Side-chain requirements for a nanobody against an Anaerolineales monooxygenase

A surface that mixes aromatic rings with charged and polar groups asks a binder to cover nonpolar area without stranding groups that would otherwise hydrogen-bond to water. The site considered here, on the antibiotic biosynthesis monooxygenase of an Anaerolineales bacterium, posed this problem to a nanobody (VHH). All structures were predicted, and all effects on binding were computed from them rather than measured.

Target sequence: MYGTIAKVTAQPDKIEALRALAARLELAPGQIARYVYRMDANPQEYMLVAVFENRAAYQANATSPAQHKRFMELRSLLTADPEWHDGDIVDSQVQ

Starting nanobody: QVQLVESGGGLVQPGGSLRLSCAASGFTFSDYVMGWFRQDPGKEREFVAALRRDGSTTAYADSVKGRFTISRDNAKNTLYLQMNNPKPEDTAVYYCARGPAYRPYRSREYYNYWGQGTQVTVSS

Modelled complex:
Amino acid sequence: MYGTIAKVTAQPDKIEALRALAARLELAPGQIARYVYRMDANPQEYMLVAVFENRAAYQANATSPAQHKRFMELRSLLTADPEWHDGDIVDSQVQ
Amino acid sequence: QVQLVESGGGLVQPGGSLRLSCAASGFTFSDYVMGWFRQDPGKEREFVAALRRDGSTTAYADSVKGRFTISRDNAKNTLYLQMNNPKPEDTAVYYCARGPAYRPYRSREYYNYWGQGTQVTVSS
Repeated sequence: MYGTIAKVTAQPDKIEALRALAARLELAPGQIARYVYRMDANPQEYMLVAVFENRAAYQANATSPAQHKRFMELRSLLTADPEWHDGDIVDSQVQ
Repeated sequence: QVQLVESGGGLVQPGGSLRLSCAASGFTFSDYVMGWFRQDPGKEREFVAALRRDGSTTAYADSVKGRFTISRDNAKNTLYLQMNNPKPEDTAVYYCARGPAYRPYRSREYYNYWGQGTQVTVSS
């Protein structure tokens, strides 16, 4: 499995719009899971976690026109570009 | 149609300077990460530098850090590579490439549109 952990900061007046966007987005082809953390230390700060089957699925989504459109909508709600942290998922346990 | 046209290549002396340009058309230039790659004959294209949409954040290959500078002019739809203190190992065909919106990826698999390239030769 492969994915990213991305830090994003919502514009103060866009928090509800960010939550609404997250709630209506479906998983992309090859995406297994998505987790959206609202950070305790700063309620405008969110960690977005995306889990894909493998690196190839992640790359295919990253280069897709559909993902470009989704990102531009997300970006319009943020104060800055996300801080992306891509990597292999080397261990996982799910009940 | 997406078009990327490199120019400014040629012969340069070690320790000199050269500036490459890439004219972009057929898309909203300011919406995309842009990068420079280079290729020796018989080898795969290797990453040189990439630049975020707003020009604020850059990524460089270790071999060019401190010598090359990537920049963009979104009003002119143009990407630049300033090559200072070039070395013989910098001799290659240099390609302009368009990446996605989000970040300056180092891997060529994230770049799906390419120019035809411009030759840079650093005399030994």

Numbering is sequential along each chain and follows no antibody scheme. The target presented Y58, Q59, A62, T63, H68, F71, M72 and R75 on helices, W84 and D86 on a strand, and D81 and P82 in a loop. Initially, the binder's Y32 (CDR1) lay against target H68, and its R52 and R53 (CDR2) formed salt bridges with target D81. CDR3 contributed A101, Y102, R103 and Y110. Each variant was made from the best design so far, called the parent, and compared with it.

1. D31E, in CDR1, increased predicted affinity and was carried forward. Aspartate had only grazed target H68 and M72, whereas glutamate hydrogen-bonded to the histidine and lay against the methionine. Binder Y32 also gained a hydrogen bond to that histidine. The extra methylene probably brought the same charge within reach of a partner.

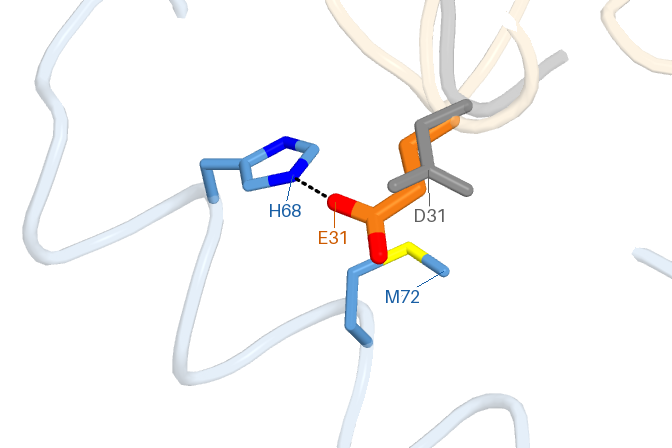
D31E beside target H68 and M72, with the old side chain gray, the new one orange and target residues blue. In every panel, a dashed line is a polar contact in that particular model; a bond that most other predictions lack is treated as absent in the text.

2. With R52S+Y102G+R103H+S107E, predicted binding was stronger, and all four replacements were kept. Y102 had contacted target A62, Q67, F71 and W84; glycine instead made a backbone hydrogen bond to W84, perhaps because the loop could approach more closely. H103 stayed against target W84 and replaced arginine's salt bridge to target D86 with a hydrogen bond, while binder Y105 gained packing and a hydrogen bond with target Y58. Both CDR2 salt bridges were lost, as were hydrogen bonds from binder Y32 and N112, and E107 had no steady partner. No single replacement could be credited.

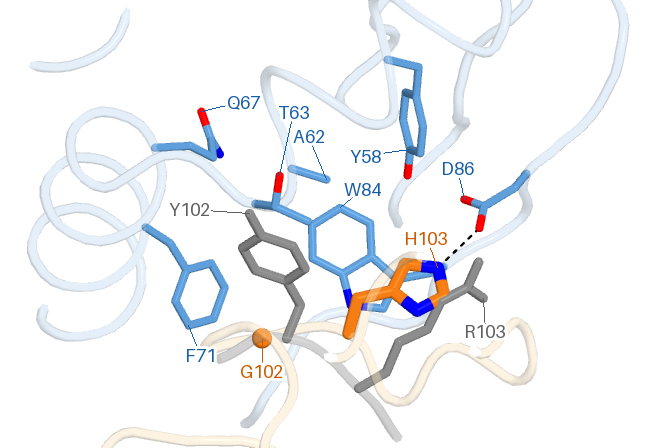
Y102G and R103H with target Y58, A62, T63, Q67, F71, W84 and D86.

3. Y105F+N112I, in CDR3, was computed to be unfavorable. Phenylalanine still lay against target Y58 and A62, but lacked the hydroxyl and lost the hydrogen bond to Y58. Isoleucine packed against target T63, which asparagine had only brushed. The missing bond may have mattered, although the two effects were not separated.

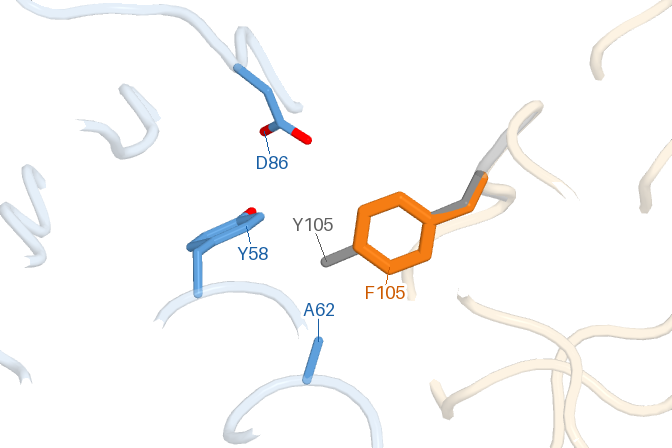
Y105F with target Y58, A62 and D86.

4. Predicted binding was far weaker for Y105D+Y110F. In the parent, these tyrosines together covered target Y58, Q59 and A62; the variant could not be placed reliably. Exchanging one ring for a small acid near target D86 was a plausible cause, but the loss of the Y110 hydroxyl could also have contributed.

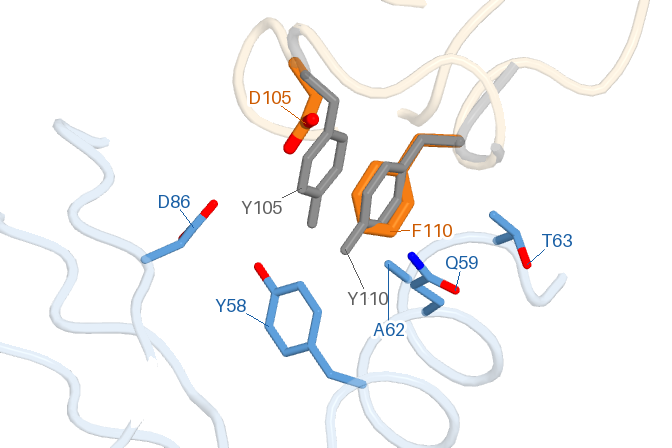
Y110F and Y105D laid onto the parent's pose, with target Y58, Q59, A62, T63 and D86.

5. N112I alone sharply decreased predicted affinity. Asparagine had made only glancing contact with target T63, yet with isoleucine no dependable binding arrangement emerged. So slight a contact did not explain so large a loss.

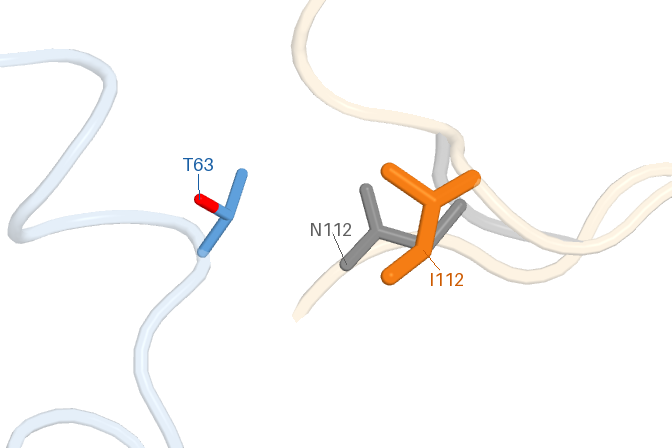
N112I laid onto the parent's pose, beside target T63.

6. For N112Y, predicted affinity was also much lower, and the binder's placement was again uncertain. A bulky ring may have been hard to accommodate beside target T63, but there were no reliable contacts to confirm this.

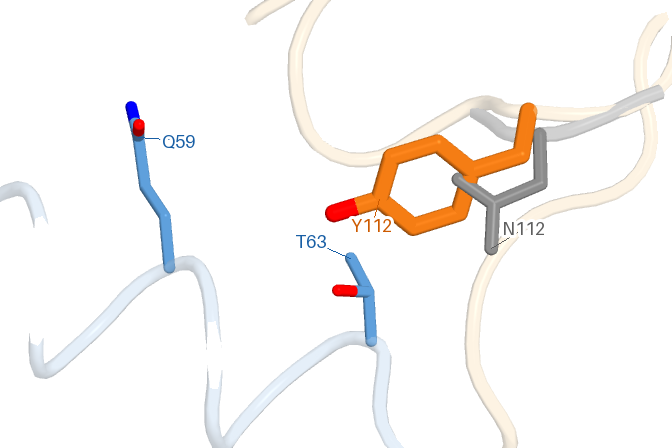
N112Y laid onto the parent's pose, with target Q59 and T63.

7. R53W+P104I was computed to be favorable and became the parent. R53 had lain against target M72, with its positive charge close to target R75. The neutral tryptophan only skimmed target R75 and D81, and I104 lost proline's faint contact with target W84. Elsewhere, binder E107 gained a salt bridge to target R55, and binder N112 gained packing against target T63 and a hydrogen bond to its backbone. Relief of repulsion or a resettled CDR3 could account for the gain, since neither new side chain made substantial contact.

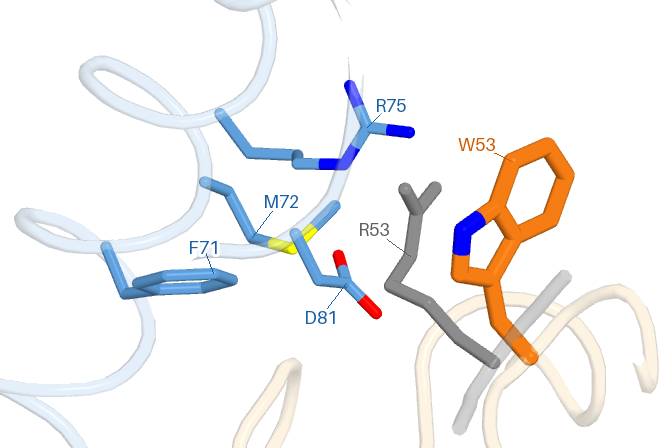
R53W with target F71, M72, R75 and D81.

8. Y32F+G102R made predicted binding far weaker. In the parent, Y32 hydrogen-bonded to target H68 and the G102 backbone to target W84; the variant yielded no trustworthy complex. Phenylalanine could not supply the hydroxyl, and arginine may have crowded the approach to the strand, so either could have been responsible.

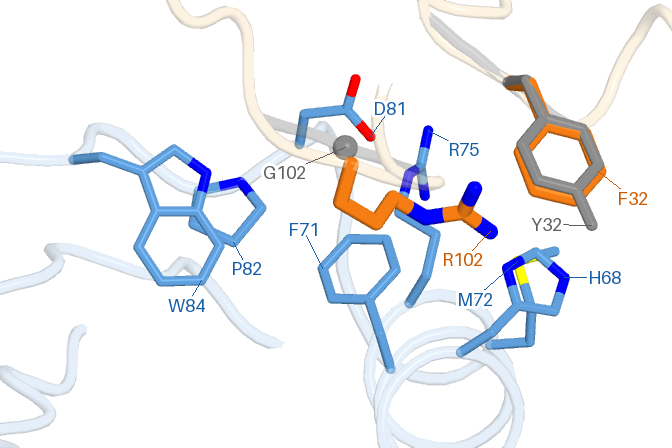
G102R and Y32F laid onto the parent's pose, with target H68, F71, M72, R75, D81, P82 and W84.

9. With Y110V, predicted affinity decreased greatly. Tyrosine had spanned target Y58, Q59 and A62, whereas valine reached only Q59 and T63. This single replacement suggested that the helix needed the breadth of a ring, which a short, branched hydrophobic group could not provide.

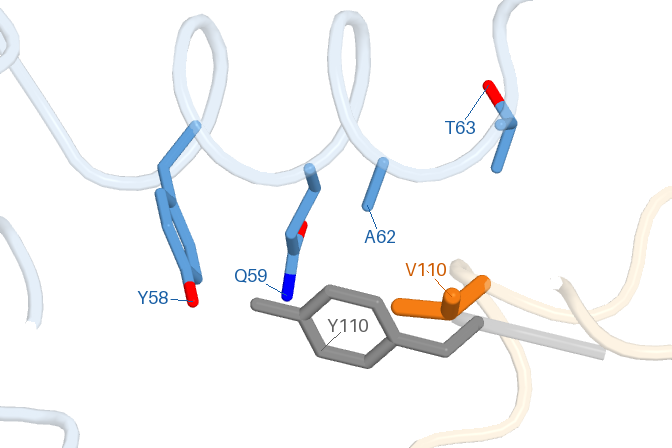
Y110V with target Y58, Q59, A62 and T63.

10. Y32P+G102S+Y105S+Y110R was computed to be highly unfavorable. It removed the tyrosines that met target H68, Y58, Q59 and A62, and added a side chain to the glycine bonded to target W84. The binder could not be positioned with confidence, probably because several supports had been disturbed at once.

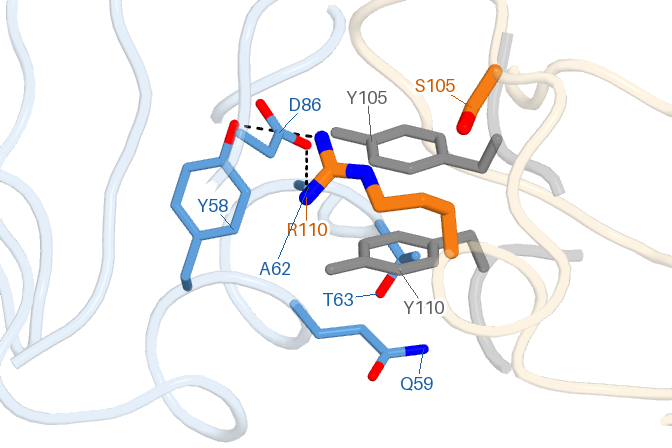
Y110R and Y105S with target Y58, Q59, A62, T63 and D86.

11. N112D left predicted affinity essentially unchanged, and the parent was retained. Aspartate lost asparagine's packing and hydrogen bond with target T63, and the salt bridge from binder E107 to target R55 disappeared, while binder W53 settled against target R75. The lost contacts were apparently either minor or compensated.

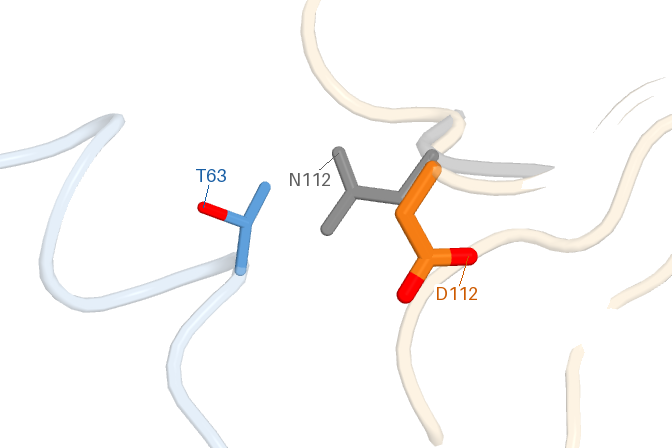
N112D beside target T63.

12. Predicted affinity was far lower for Y32I+A101G+G102A+Y105T. The binder adopted a different pose, in which position 32 no longer held target H68 and position 101 had left target F71. A102 met target Y58 and D86 instead of W84, and T105 bonded to target D81 instead of Y58. These new contacts seemed a poor substitute for the original arrangement.

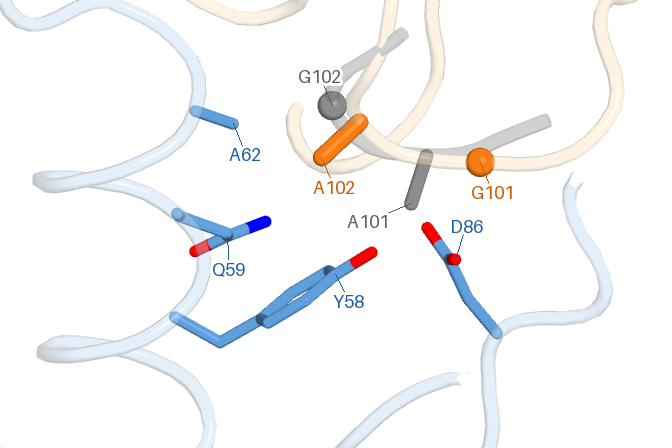
G102A and A101G with target Y58, Q59, A62 and D86, the parent laid onto the new pose.

13. H103F weakened predicted binding. Phenylalanine preserved the packing against target W84 but could not reproduce histidine's hydrogen bond to target D86. A position bordering both an indole and a carboxylate thus appeared to prefer a ring with polar atoms.

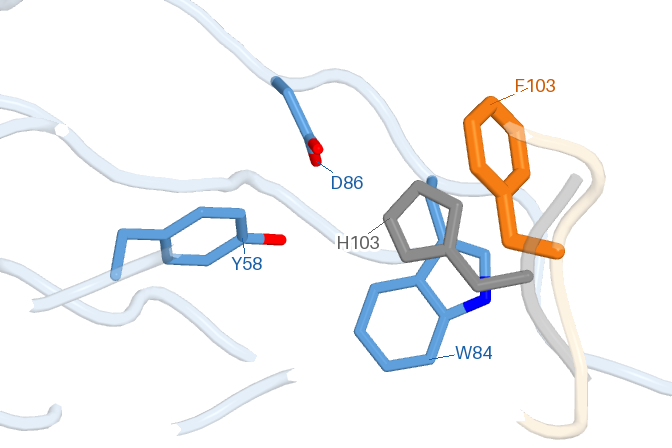
H103F with target Y58, W84 and D86.

14. N112I, made on the parent carrying R53W+P104I, gave higher predicted affinity and was kept. Isoleucine gave up the hydrogen bond to the backbone of target T63 but still packed against that residue, whose methyl group may suit a nonpolar neighbor. The same replacement had been computed to be very unfavorable in variant 5. The intervening pair had perhaps repositioned CDR3 so that isoleucine could fit.

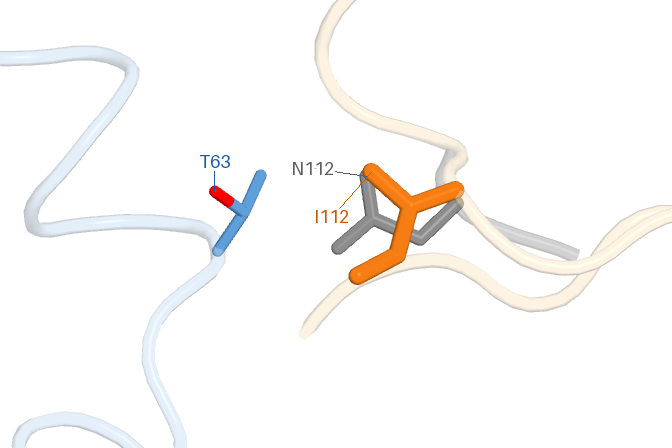
N112I beside target T63.

15. For E31D+A101G, predicted binding was much weaker. The shorter acid formed a salt bridge with target R75 and still touched M72, but both it and binder Y32 lacked the former hydrogen bonds to target H68. Glycine removed the methyl group that had rested on target F71. The new ion pair apparently could not offset these losses.

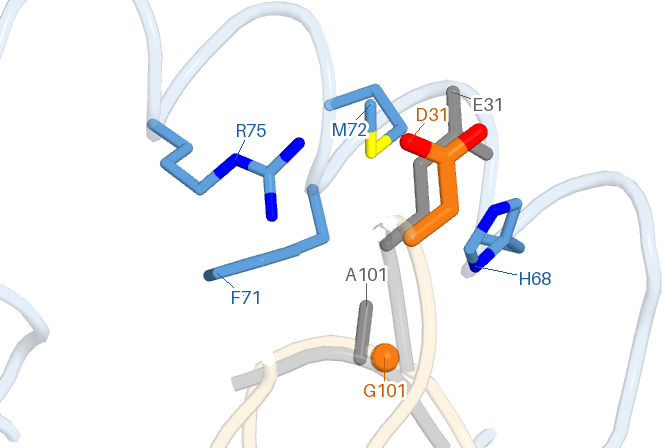
E31D and A101G with target H68, F71, M72 and R75.

16. Y32F+S52P+A101F+I112N caused a large decrease in predicted affinity. F101 touched target A62, Q67, H68 and W84 as well as alanine's partner F71, yet neither F32 nor binder E31 hydrogen-bonded to H68. P52, like serine, scarcely reached target D81, and N112 traded packing for a bond to the backbone of target T63. Broader nonpolar contact seemingly did not make up for what was lost, although no replacement was isolated.

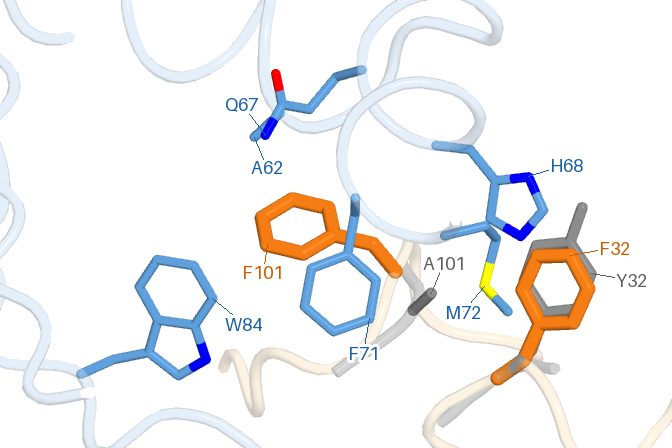
A101F and Y32F with target A62, Q67, H68, F71, M72 and W84.

17. Y32S was computed to be unfavorable. Tyrosine had offered target H68 both a ring and a hydrogen bond, whereas serine made no lasting contact, and binder E31 also ceased to pack against that histidine. A hydroxyl on so short a side chain probably could not span the gap.

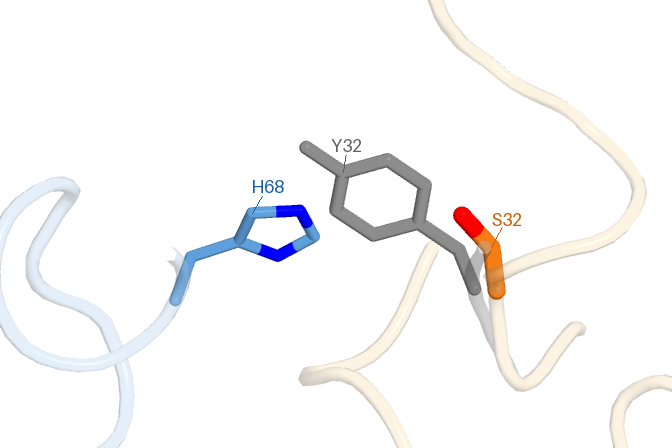
Y32S beside target H68.

18. Predicted affinity was lower with Y105L. In this parent, tyrosine only lightly touched target Y58, A62 and D86, and leucine retained just the faint contact with D86. Binder Y32 also lost its hydrogen bond to target H68. The local contacts explained little, so the ring may have acted indirectly by steadying the pose.

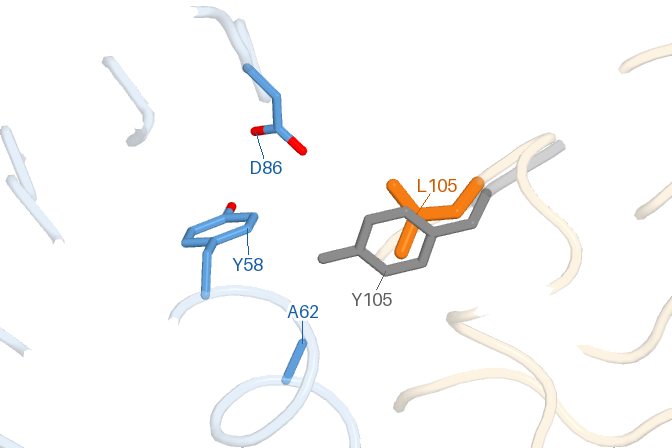
Y105L with target Y58, A62 and D86.

The best design overall was variant 14, which carried D31E+R52S+R53W+Y102G+R103H+P104I+S107E+N112I. Its predicted binding was far stronger than that of the starting nanobody, and its interface was modelled with confidence.

Final sequence: QVQLVESGGGLVQPGGSLRLSCAASGFTFSEYVMGWFRQDPGKEREFVAALSWDGSTTAYADSVKGRFTISRDNAKNTLYLQMNNPKPEDTAVYYCARGPAGHIYREREYYIYWGQGTQVTVSS

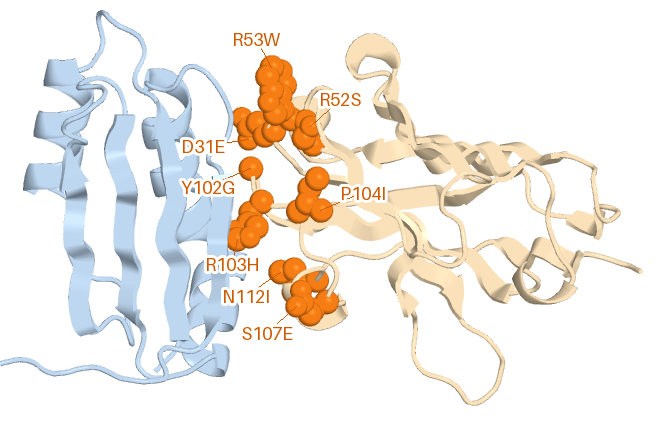
The whole final complex, with the target pale blue, the binder pale orange and side chains that differ from the start as orange spheres.

Taken together, the predictions favored an interface carried by CDR1 and CDR3. In CDR1, they favored glutamate at 31 and tyrosine at 32, both long enough to pack against target H68 and hydrogen-bond to it. In CDR3, they favored alanine at 101 against target F71 and glycine at 102 for a backbone bond to target W84, although neither position was varied alone. Position 103 was best served by a polar ring that met both target W84 and D86, and position 110 by a broad aromatic side chain across target Y58, Q59 and A62. Tyrosine remained preferred at 105 despite its light final contacts. Isoleucine at 112, against target T63, was favored only once R53W+P104I was present, a pair that also removed a positive charge from beside target R75.

The predictions argued against shrinking the tyrosines at 32, 105 and 110, and against giving up hydrogen bonds to target H68 or D86. Nor did added salt bridges or wider contact ensure stronger predicted binding. The favored design matched the reach and polarity of each side chain to its partner, in the context of the surrounding loops.